# Binder side chains at a site on an NAD(P)-binding domain

An arginine on a loop of the target faces three charged side chains of the binder at once. Around it lie small hydrophobic residues, several prolines and a glutamate. The target is an NAD(P)-binding domain protein from saccharomyceta, and the sequence shown may be just one domain of it. The binder is a 70-residue minibinder that meets it with two helices.

Target sequence: MSSFTQPMPVVACGRIPAMGKSISQHLLPEYEVIHFSLSYEAAEAELPHLLAGREPQSRSPNEIGTHDYSRPPRAVIFGRGYEPQQVEELKKKFAGVAKEPVAWVRGNPADLPAGAAGPDYAQNIAADMKKVLKKWRDGGGKDEEILVY

Starting design: SLSKEELKKIVIILKIIRDGLEELYEKVEDMAENEKDGESKEKLQELAYKTMVAINIVFKLIQEVRKMLS

Predicted complex (target, then binder):
């Protein structure tokens, strides 16, 4: 049983709007994607505000996510289109901005193509993300090492 | 010995291909979402799945080339 308020607010970073929308739907009810950053550059500009509990100040807003910024995100989840080095760079740059520990989550390149793409592709990715985030929450939600799904 | 500059050019090319495939995926998903004929919708969904496989392959190629650069 989770000790965190559900849904837990999260930020998602990806490259494909349709995939981001689908994954966001499959992350419910446990996780609410409050904002979707569509590029590395967007994430770099938006994360310092989002992690601090502010509105993202997006140059090119998109409609993915609830846009409910009343609770700071507790996780930043990167799609598989982000290279491991990109995730590491962003985490390092914004370490310490959030008041509470944040789960930093990325895909595992060794699992590509993880399951042939099919009707359950987004559902399976979301399930893997949830699995990693559940372990993080069960461990106390304080570990800021990059989690890999 | 492998040319670092040539490998960097390959990464650039792969990223262009990735960008094109990502645009294709978005377009096909939009078409599938708006399609009312069940058979046509299934064909579009299958095209989207295959496009995503191609995207994953290109990402893997990028990682392989970056490993050669390290």
């Amino acid at each position: 049983m989770s000790s965190f308020t559900q849904p837990m607010p999260v930020v998602a970073c990806g490259r494909i709007p349709a995939m981001g929308k689908s994954i966001s739907q499959h992350l419910l009810p446990e996780y609410e994607v409050i904002h979707f950053s569509l590029s590395y550059e967007a994430a770099e500009a938006e994360l310092p505000h989002l992690l601090a509990g502010r509105e993202p100040q997006s140059r090119s807003p998109n409609e993915i996510g609830t846009h409910d910024y009343s609770r700071p995100p507790r996780a930043v989840i990167f799609g598989r289109g982000y290279e491991p080095q990109q995730v590491e760079e962003l985490k390092k740059k914004f370490a310490g901005v959030a008041k509470e520990p944040v789960a930093w989550v990325r895909g595992n390149p060794a699992d590509l193509p993880a399951g042939a793409a099919g009707p359950d592709y987004a559902q399976n990715i979301a399930a893997d993300m949830k699995k990693v985030l559940k372990k993080w929450r069960d461990g106390g939600g304080k570990d800021e090492e990059i989690l890999v799904y | 010995s492998l040319s670092k500059e040539e490998l960097k050019k390959i990464v650039i090319i792969l990223k262009i291909i990735r960008d094109g495939l990502e645009e294709l995926y978005e377009k096909v998903e939009d078409m599938a979402e708006n399609e009312k004929d069940g058979e046509s919708k299934e064909k579009l969904q299958e095209l989207a799945y295959k496009t995503m496989v191609a995207i994953n392959i290109v990402f893997k190629l990028i990682q392989e080339v970056r490993k050669m650069l390290s």

All structures and outcomes here come from computation, and none has been measured in the laboratory. Each round makes one change to the best design so far and is compared with that design.

## The edges near target A18 and P109

Round 1. Judge the E29H variant: does predicted binding to the target drop?

Result: No, it climbs, and E29H is carried forward. Both the old glutamate and the new histidine, on binder helix 1, rest against target A18. Elsewhere, binder N56 gains a hydrogen bond to target R80 and binder K60 reaches target A110, while binder F59 leaves target Y82 and E83. A largely uncharged ring may suit alanine's methyl group better than an acid does, though the distant shifts could also contribute.

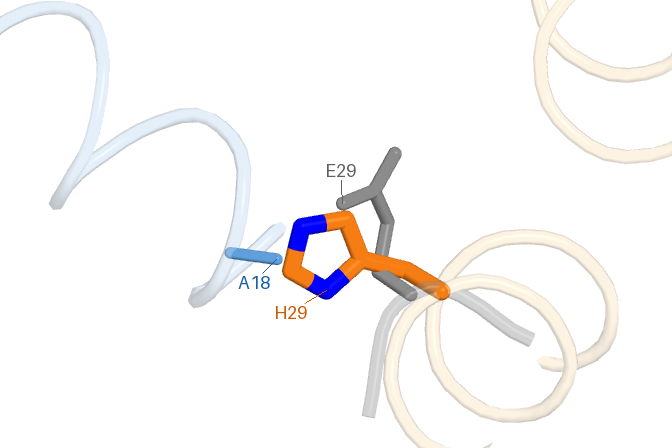
E29H beside target A18, with the old side chain in gray, the new one in orange and the target in blue. Only one of the repeated predictions is pictured each time, with dashes for its possible hydrogen bonds; the description keeps to bonds found in a majority of the models.

Round 2. Is the binder expected to bind the target better with Q63Y?

Result: Yes, better, and Q63Y joins E29H in the best design so far. The glutamine on helix 2 lies against target P84 and P109. Tyrosine keeps both and adds target A110. Binder K60 also gains a hydrogen bond to the backbone of A110 and a contact with target L112. Aromatic rings often stack well on prolines, which may explain the gain.

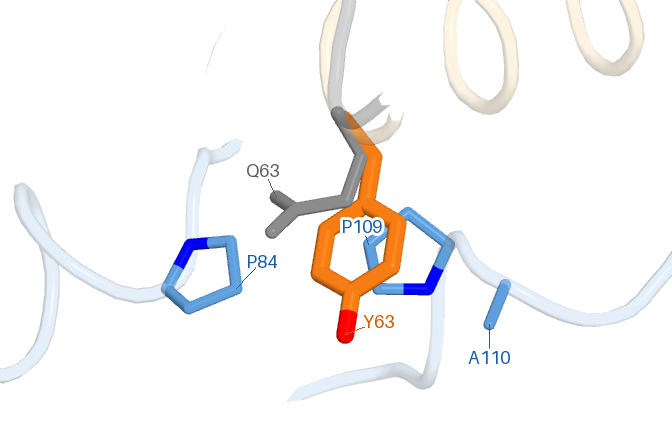
Q63Y with target P84, P109 and A110.

Round 3. Would H29W be a step backward for this binder in the predictions?

Result: No, more like standing still, so H29 stays. Tryptophan touches target A18 just as histidine does, and finds no further partner. A lone alanine probably offers too little surface to reward a larger ring.

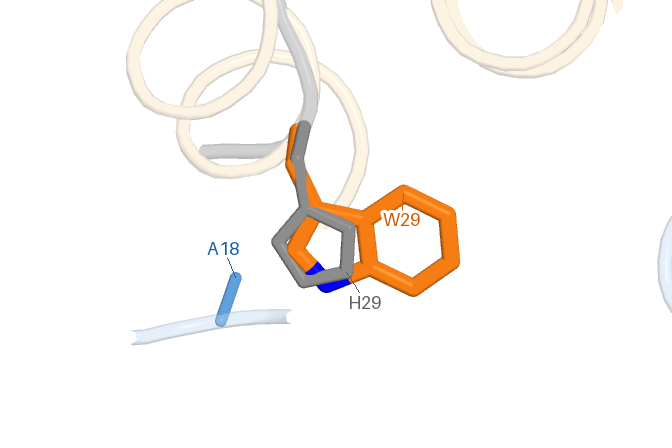
H29W next to target A18.

## The target loops at G118 and R15

Round 4. Judge the Y49I variant: does modelled binding drop?

Result: No, it holds steady, and Y49 is kept. On helix 2, tyrosine and isoleucine cover the same stretch of target loop, A117, G118 and P119. Binder N56 also settles against target Y121. This loop seems to accept either an aromatic or a branched hydrophobic neighbour.

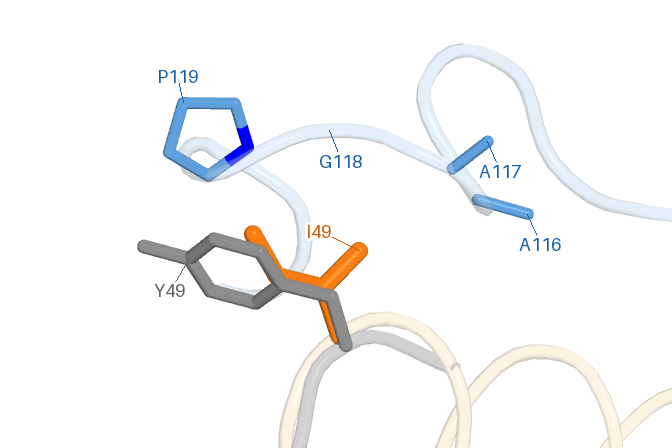
Y49I along target A116, A117, G118 and P119.

Round 5. Is the binder predicted to hold the target better with R18E?

Result: No, worse, and R18 stays. The arginine on helix 1 lies against target R15 despite their like charges, and glutamate turns that pairing into a salt bridge. Binder M52 and F59 gain contacts too, but binder N56 loses its hydrogen bond to target R80, and binder I62 parts from target E83. Those losses may outweigh the new bridge, although the contacts give no clear explanation.

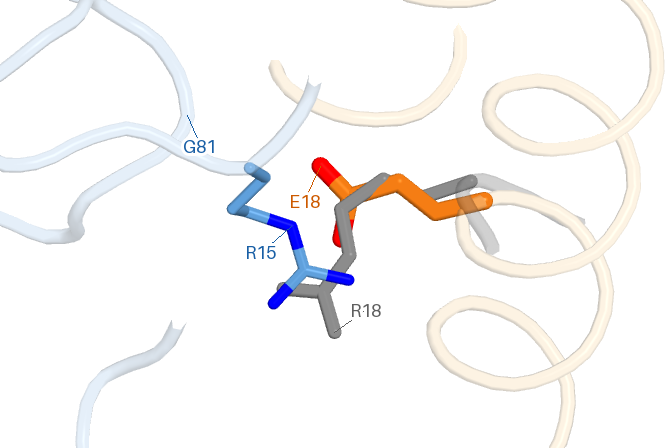
R18E with target R15 and G81.

## The target patch at I16 and M19

Round 6. Would Y25D be a step backward for this binder?

Result: Yes, predicted binding worsens sharply, and Y25 is retained. The tyrosine on helix 1 covers target I16 and M19, whereas aspartate only grazes I16. The likely cost is twofold: hydrophobic surface is uncovered, and a charge sits beside residues that cannot pair with it.

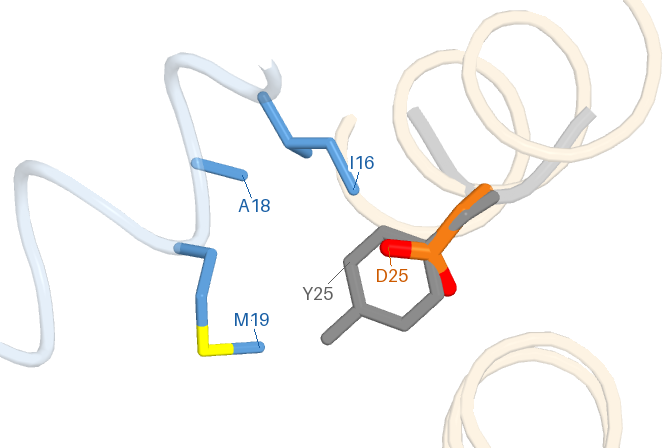
Y25D facing target I16, A18 and M19.

## Around target G81 and E83

Round 7. Judge the I62L variant: does computed binding fall?

Result: No, it stays about level, and I62 remains. Either isomer on helix 2 leans on target E83. Binder K15 loses its salt bridge to that glutamate with little consequence, which suggests the bridge is dispensable.

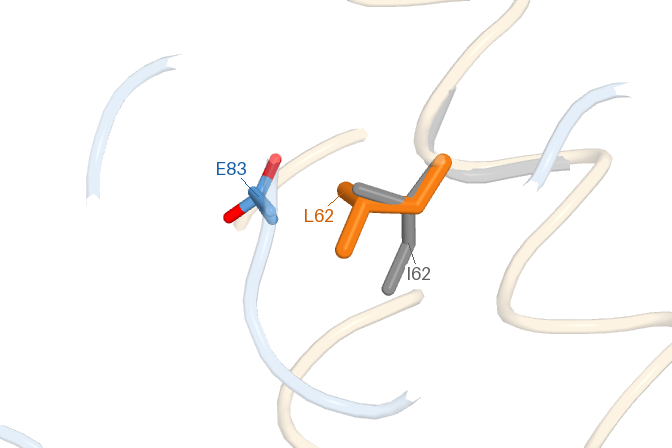
I62L beside target E83.

Round 8. Does the binder bind better in the model with R18M?

Result: No, about the same, so the change is set aside. Methionine removes the like charge near target R15, but only brushes that residue and target G81. Binder M52 and F59 gain contacts, while binder Y63 loses target P84. Relief from repulsion may be offset by looser packing. Together with R18E, this suggests that the neighbouring arginines are less of a liability than they look.

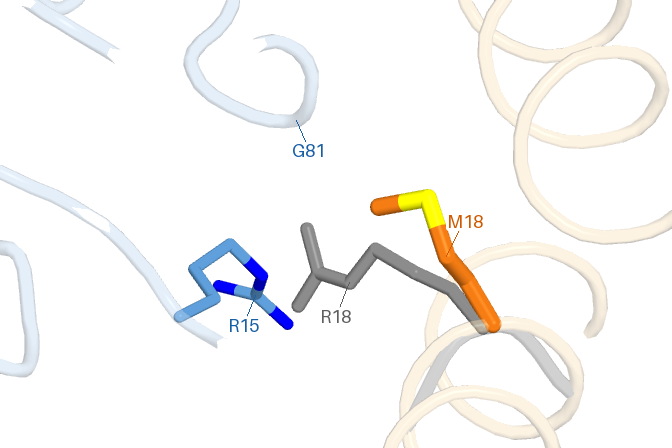
R18M near target R15 and G81.

Round 9. Would Y63I set this binder back?

Result: Yes, modelled binding weakens, and Y63 is kept. Isoleucine touches target E83 instead of the P84, P109 and A110 surface that tyrosine spans. Hydrogen bonds from binder N56 to target R80 and from binder K60 to the backbone of target A110 also disappear, and new packing elsewhere does not compensate. With glutamine also behind tyrosine, the position appears to favor a long, flat ring over hydrophobicity alone.

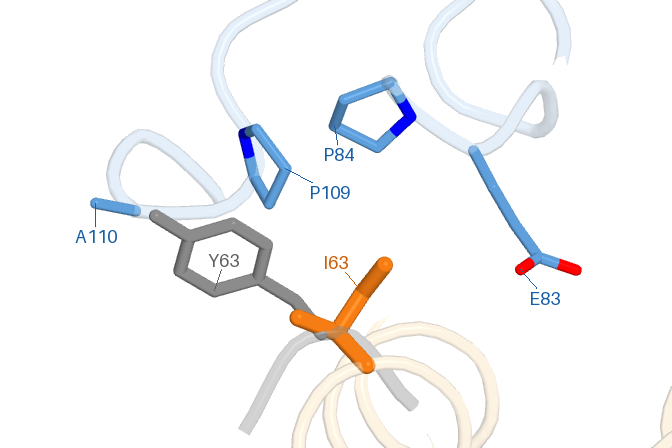
Y63I among target E83, P84, P109 and A110.

## The target stretch from L112 to Y121

Round 10. Judge the V53L variant: is binding expected to drop?

Result: No, it holds steady, and V53 stays. Valine and leucine both sit against target A116 and A117 from helix 2. Binder N56 gains packing against target Y121, while binder K60 loses target L112. The extra carbon reaches no new partner, which may be why little changes.

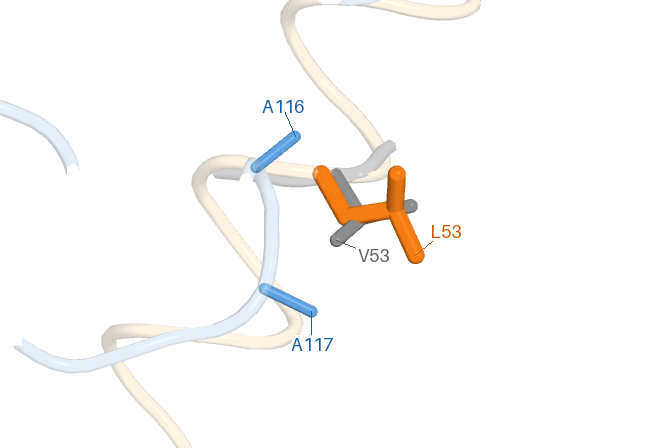
V53L with target A116 and A117.

Round 11. Is the binder predicted to bind the target better with N56A?

Result: No, worse, so N56 remains. From helix 2, the asparagine forms hydrogen bonds with target R80 and Y121 and touches target P113. Alanine keeps only P113, although binder M52 gains a contact with target I16. The loss could reflect missing hydrogen bonds or missing bulk, since alanine removes both together.

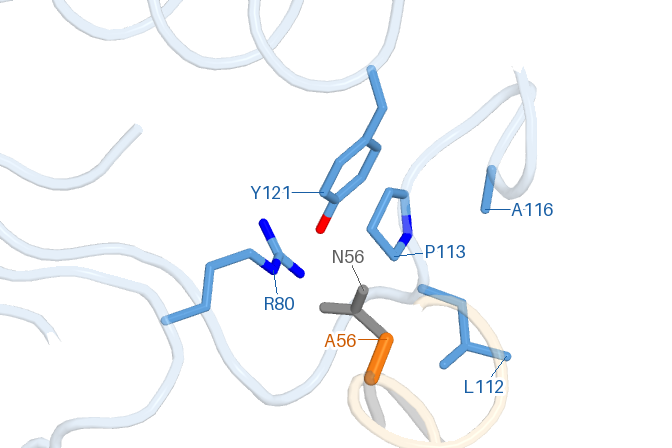
N56A amid target R80, L112, P113, A116 and Y121.

## Along the two binder helices

Round 12. Would K15D be a step backward for this binder?

Result: Yes, computed binding worsens, and K15 is retained. The lysine on helix 1 forms a salt bridge with target E83, while the short aspartate has no lasting contact with the target. Binder I62 also loses E83, though binder F59 picks it up and binder R18 gains a hydrogen bond to the backbone of target G81. Shorter reach may matter, but this change alters length and charge at once.

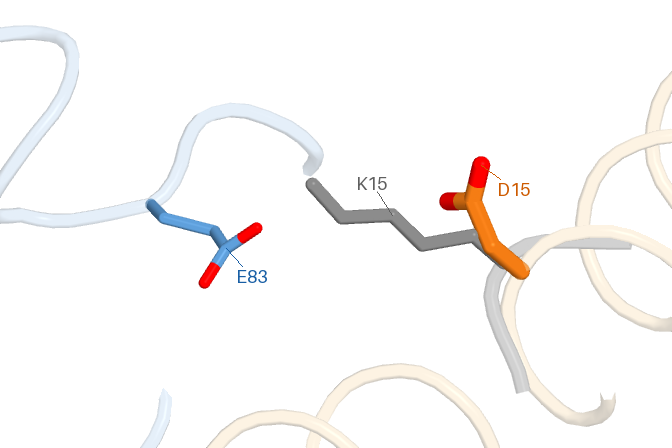
K15D and target E83.

Round 13. Judge the Y25E variant: does predicted binding drop?

Result: Yes, it drops steeply, and Y25 stays. Glutamate holds on to target I16 but not M19. Binder E22 also loses target I16, and binder E26 loses both target P17 and its hydrogen bond to the backbone of target A18. New contacts from helix 2 fail to make up for this. Even with more reach than aspartate, an acid seems poorly suited to this hydrophobic patch.

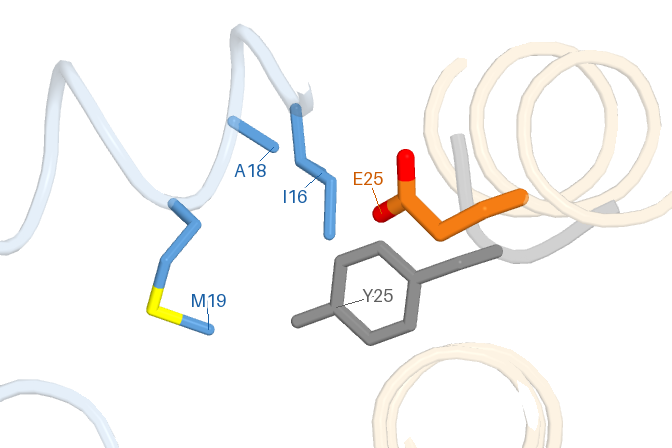
Y25E with target I16, A18 and M19.

Round 14. Does I57V improve modelled binding to the target?

Result: No, it is about the same, and I57 is kept. Both side chains touch target L112 from helix 2, and no other contact shifts. Valine appears large enough to do the same job.

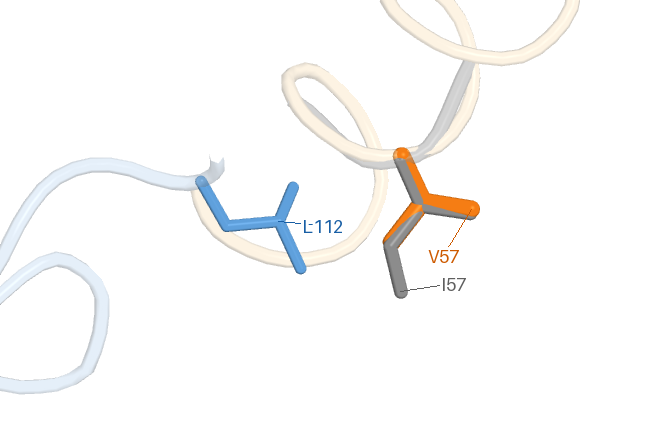
I57V next to target L112.

Round 15. Would Y25S move this binder backward?

Result: Yes, binding is predicted to worsen, so Y25 remains. Serine keeps target I16 and loses M19. Binder M52 now touches both, while binder R18 no longer leans on target R15. The setback is smaller than with either acid, suggesting that losing the ring has one cost and adding negative charge has another.

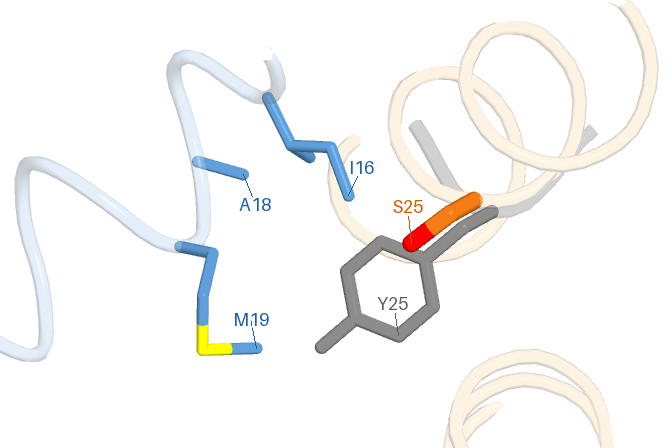
Y25S opposite target I16, A18 and M19.

Round 16. Judge the binder's I16V variant: does computed binding decline?

Result: No, it holds steady, and the isoleucine stays. This position is on binder helix 1 and is distinct from the target's I16. Neither isoleucine nor valine makes a consistent contact with the target, so the trim probably leaves the interface undisturbed.

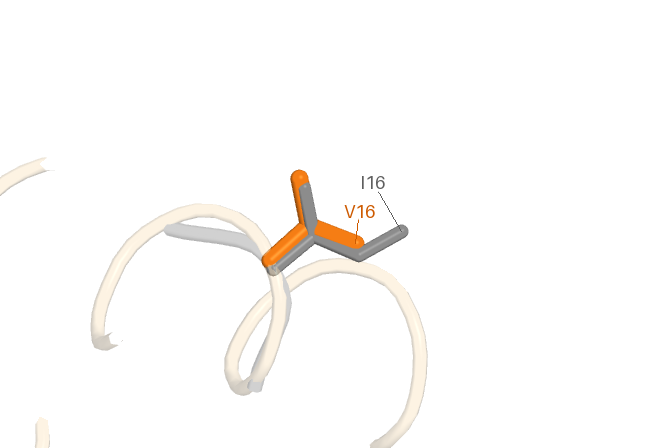
I16V on the binder, with no target residue near enough to be drawn.

Round 17. Is the binder expected to bind better with N56L?

Result: No, about the same, and N56 is retained. Leucine gives up the hydrogen bonds to target R80 and Y121 but nestles against target P113 and Y121. Binder I55 gains target I16, and binder K60 loses target L112. Since alanine does worse and leucine does not, filling this space seems to be what counts, with packing able to stand in for hydrogen bonds.

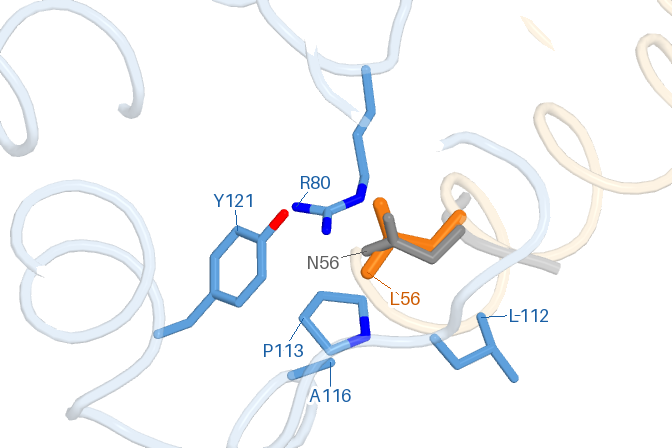
N56L with target R80, L112, P113, A116 and Y121.

## The target charges at R15 and E83

Round 18. Would E22K be a step backward for this binder?

Result: Yes, predicted binding is far worse, and E22 stays. The glutamate on helix 1 forms a salt bridge with target R15 and lies against both R15 and target I16. With lysine, the binder cannot be placed reliably on the target, so its new contacts are unknown. Replacing attraction to R15 with repulsion, with binder R18 already close by, is a plausible cause.

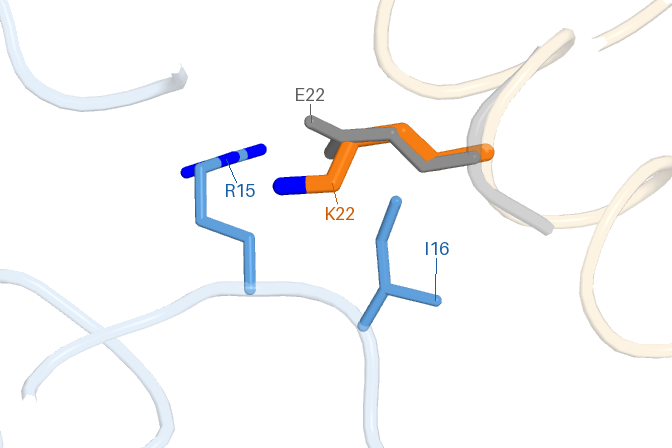
E22K overlaid on the earlier design's pose, with target R15 and I16.

Round 19. Judge the K15E variant: does modelled binding drop?

Result: No, it stays about level, and K15 is kept. The salt bridge with target E83 gives way to two negative charges close together, yet little is lost. Charge reversal alone therefore seems unable to explain K15D. Glutamate is longer than aspartate and generally more comfortable in a helix, and either property could account for the difference.

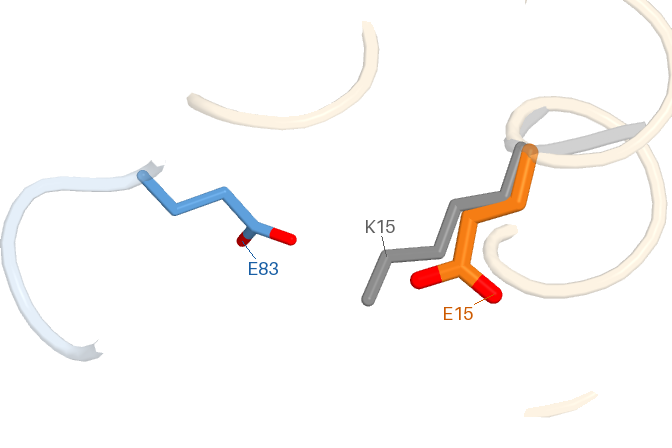
K15E beside target E83.

## The interface as a whole

The best design overall carries E29H+Q63Y. It is predicted to bind far better than the starting design, and its interface is modelled with confidence.

Final design: SLSKEELKKIVIILKIIRDGLEELYEKVHDMAENEKDGESKEKLQELAYKTMVAINIVFKLIYEVRKMLS

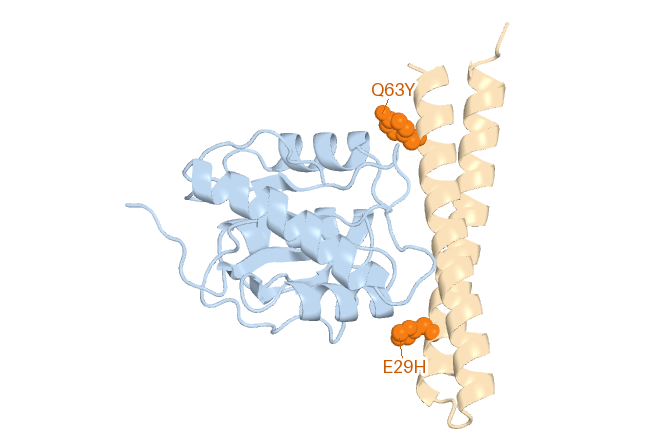
The whole final complex, with the target in pale blue, the binder in pale orange and the side chains from E29H+Q63Y as orange spheres.

On binder helix 1, the predictions favor a glutamate at position 22 to pair with target R15 and a tyrosine at 25 to cover target I16 and M19. The largest losses come from changes at these two positions. At 29, histidine does better than glutamate against target A18, and tryptophan adds nothing further.

On helix 2, they favor a tyrosine at 63, spanning target P84, P109 and A110. Position 56 calls for a medium-sized side chain that reaches target P113 and Y121, whether polar like asparagine or hydrophobic like leucine.

The hydrophobic swaps tried at binder positions 16, 49, 53, 57 and 62 make little predicted difference, as do methionine at 18 and glutamate at 15. The predictions weigh most heavily against lysine at 22 and either acid at 25. They also favor avoiding serine at 25, alanine at 56, isoleucine at 63, aspartate at 15 and, despite the salt bridge it offers, glutamate at 18.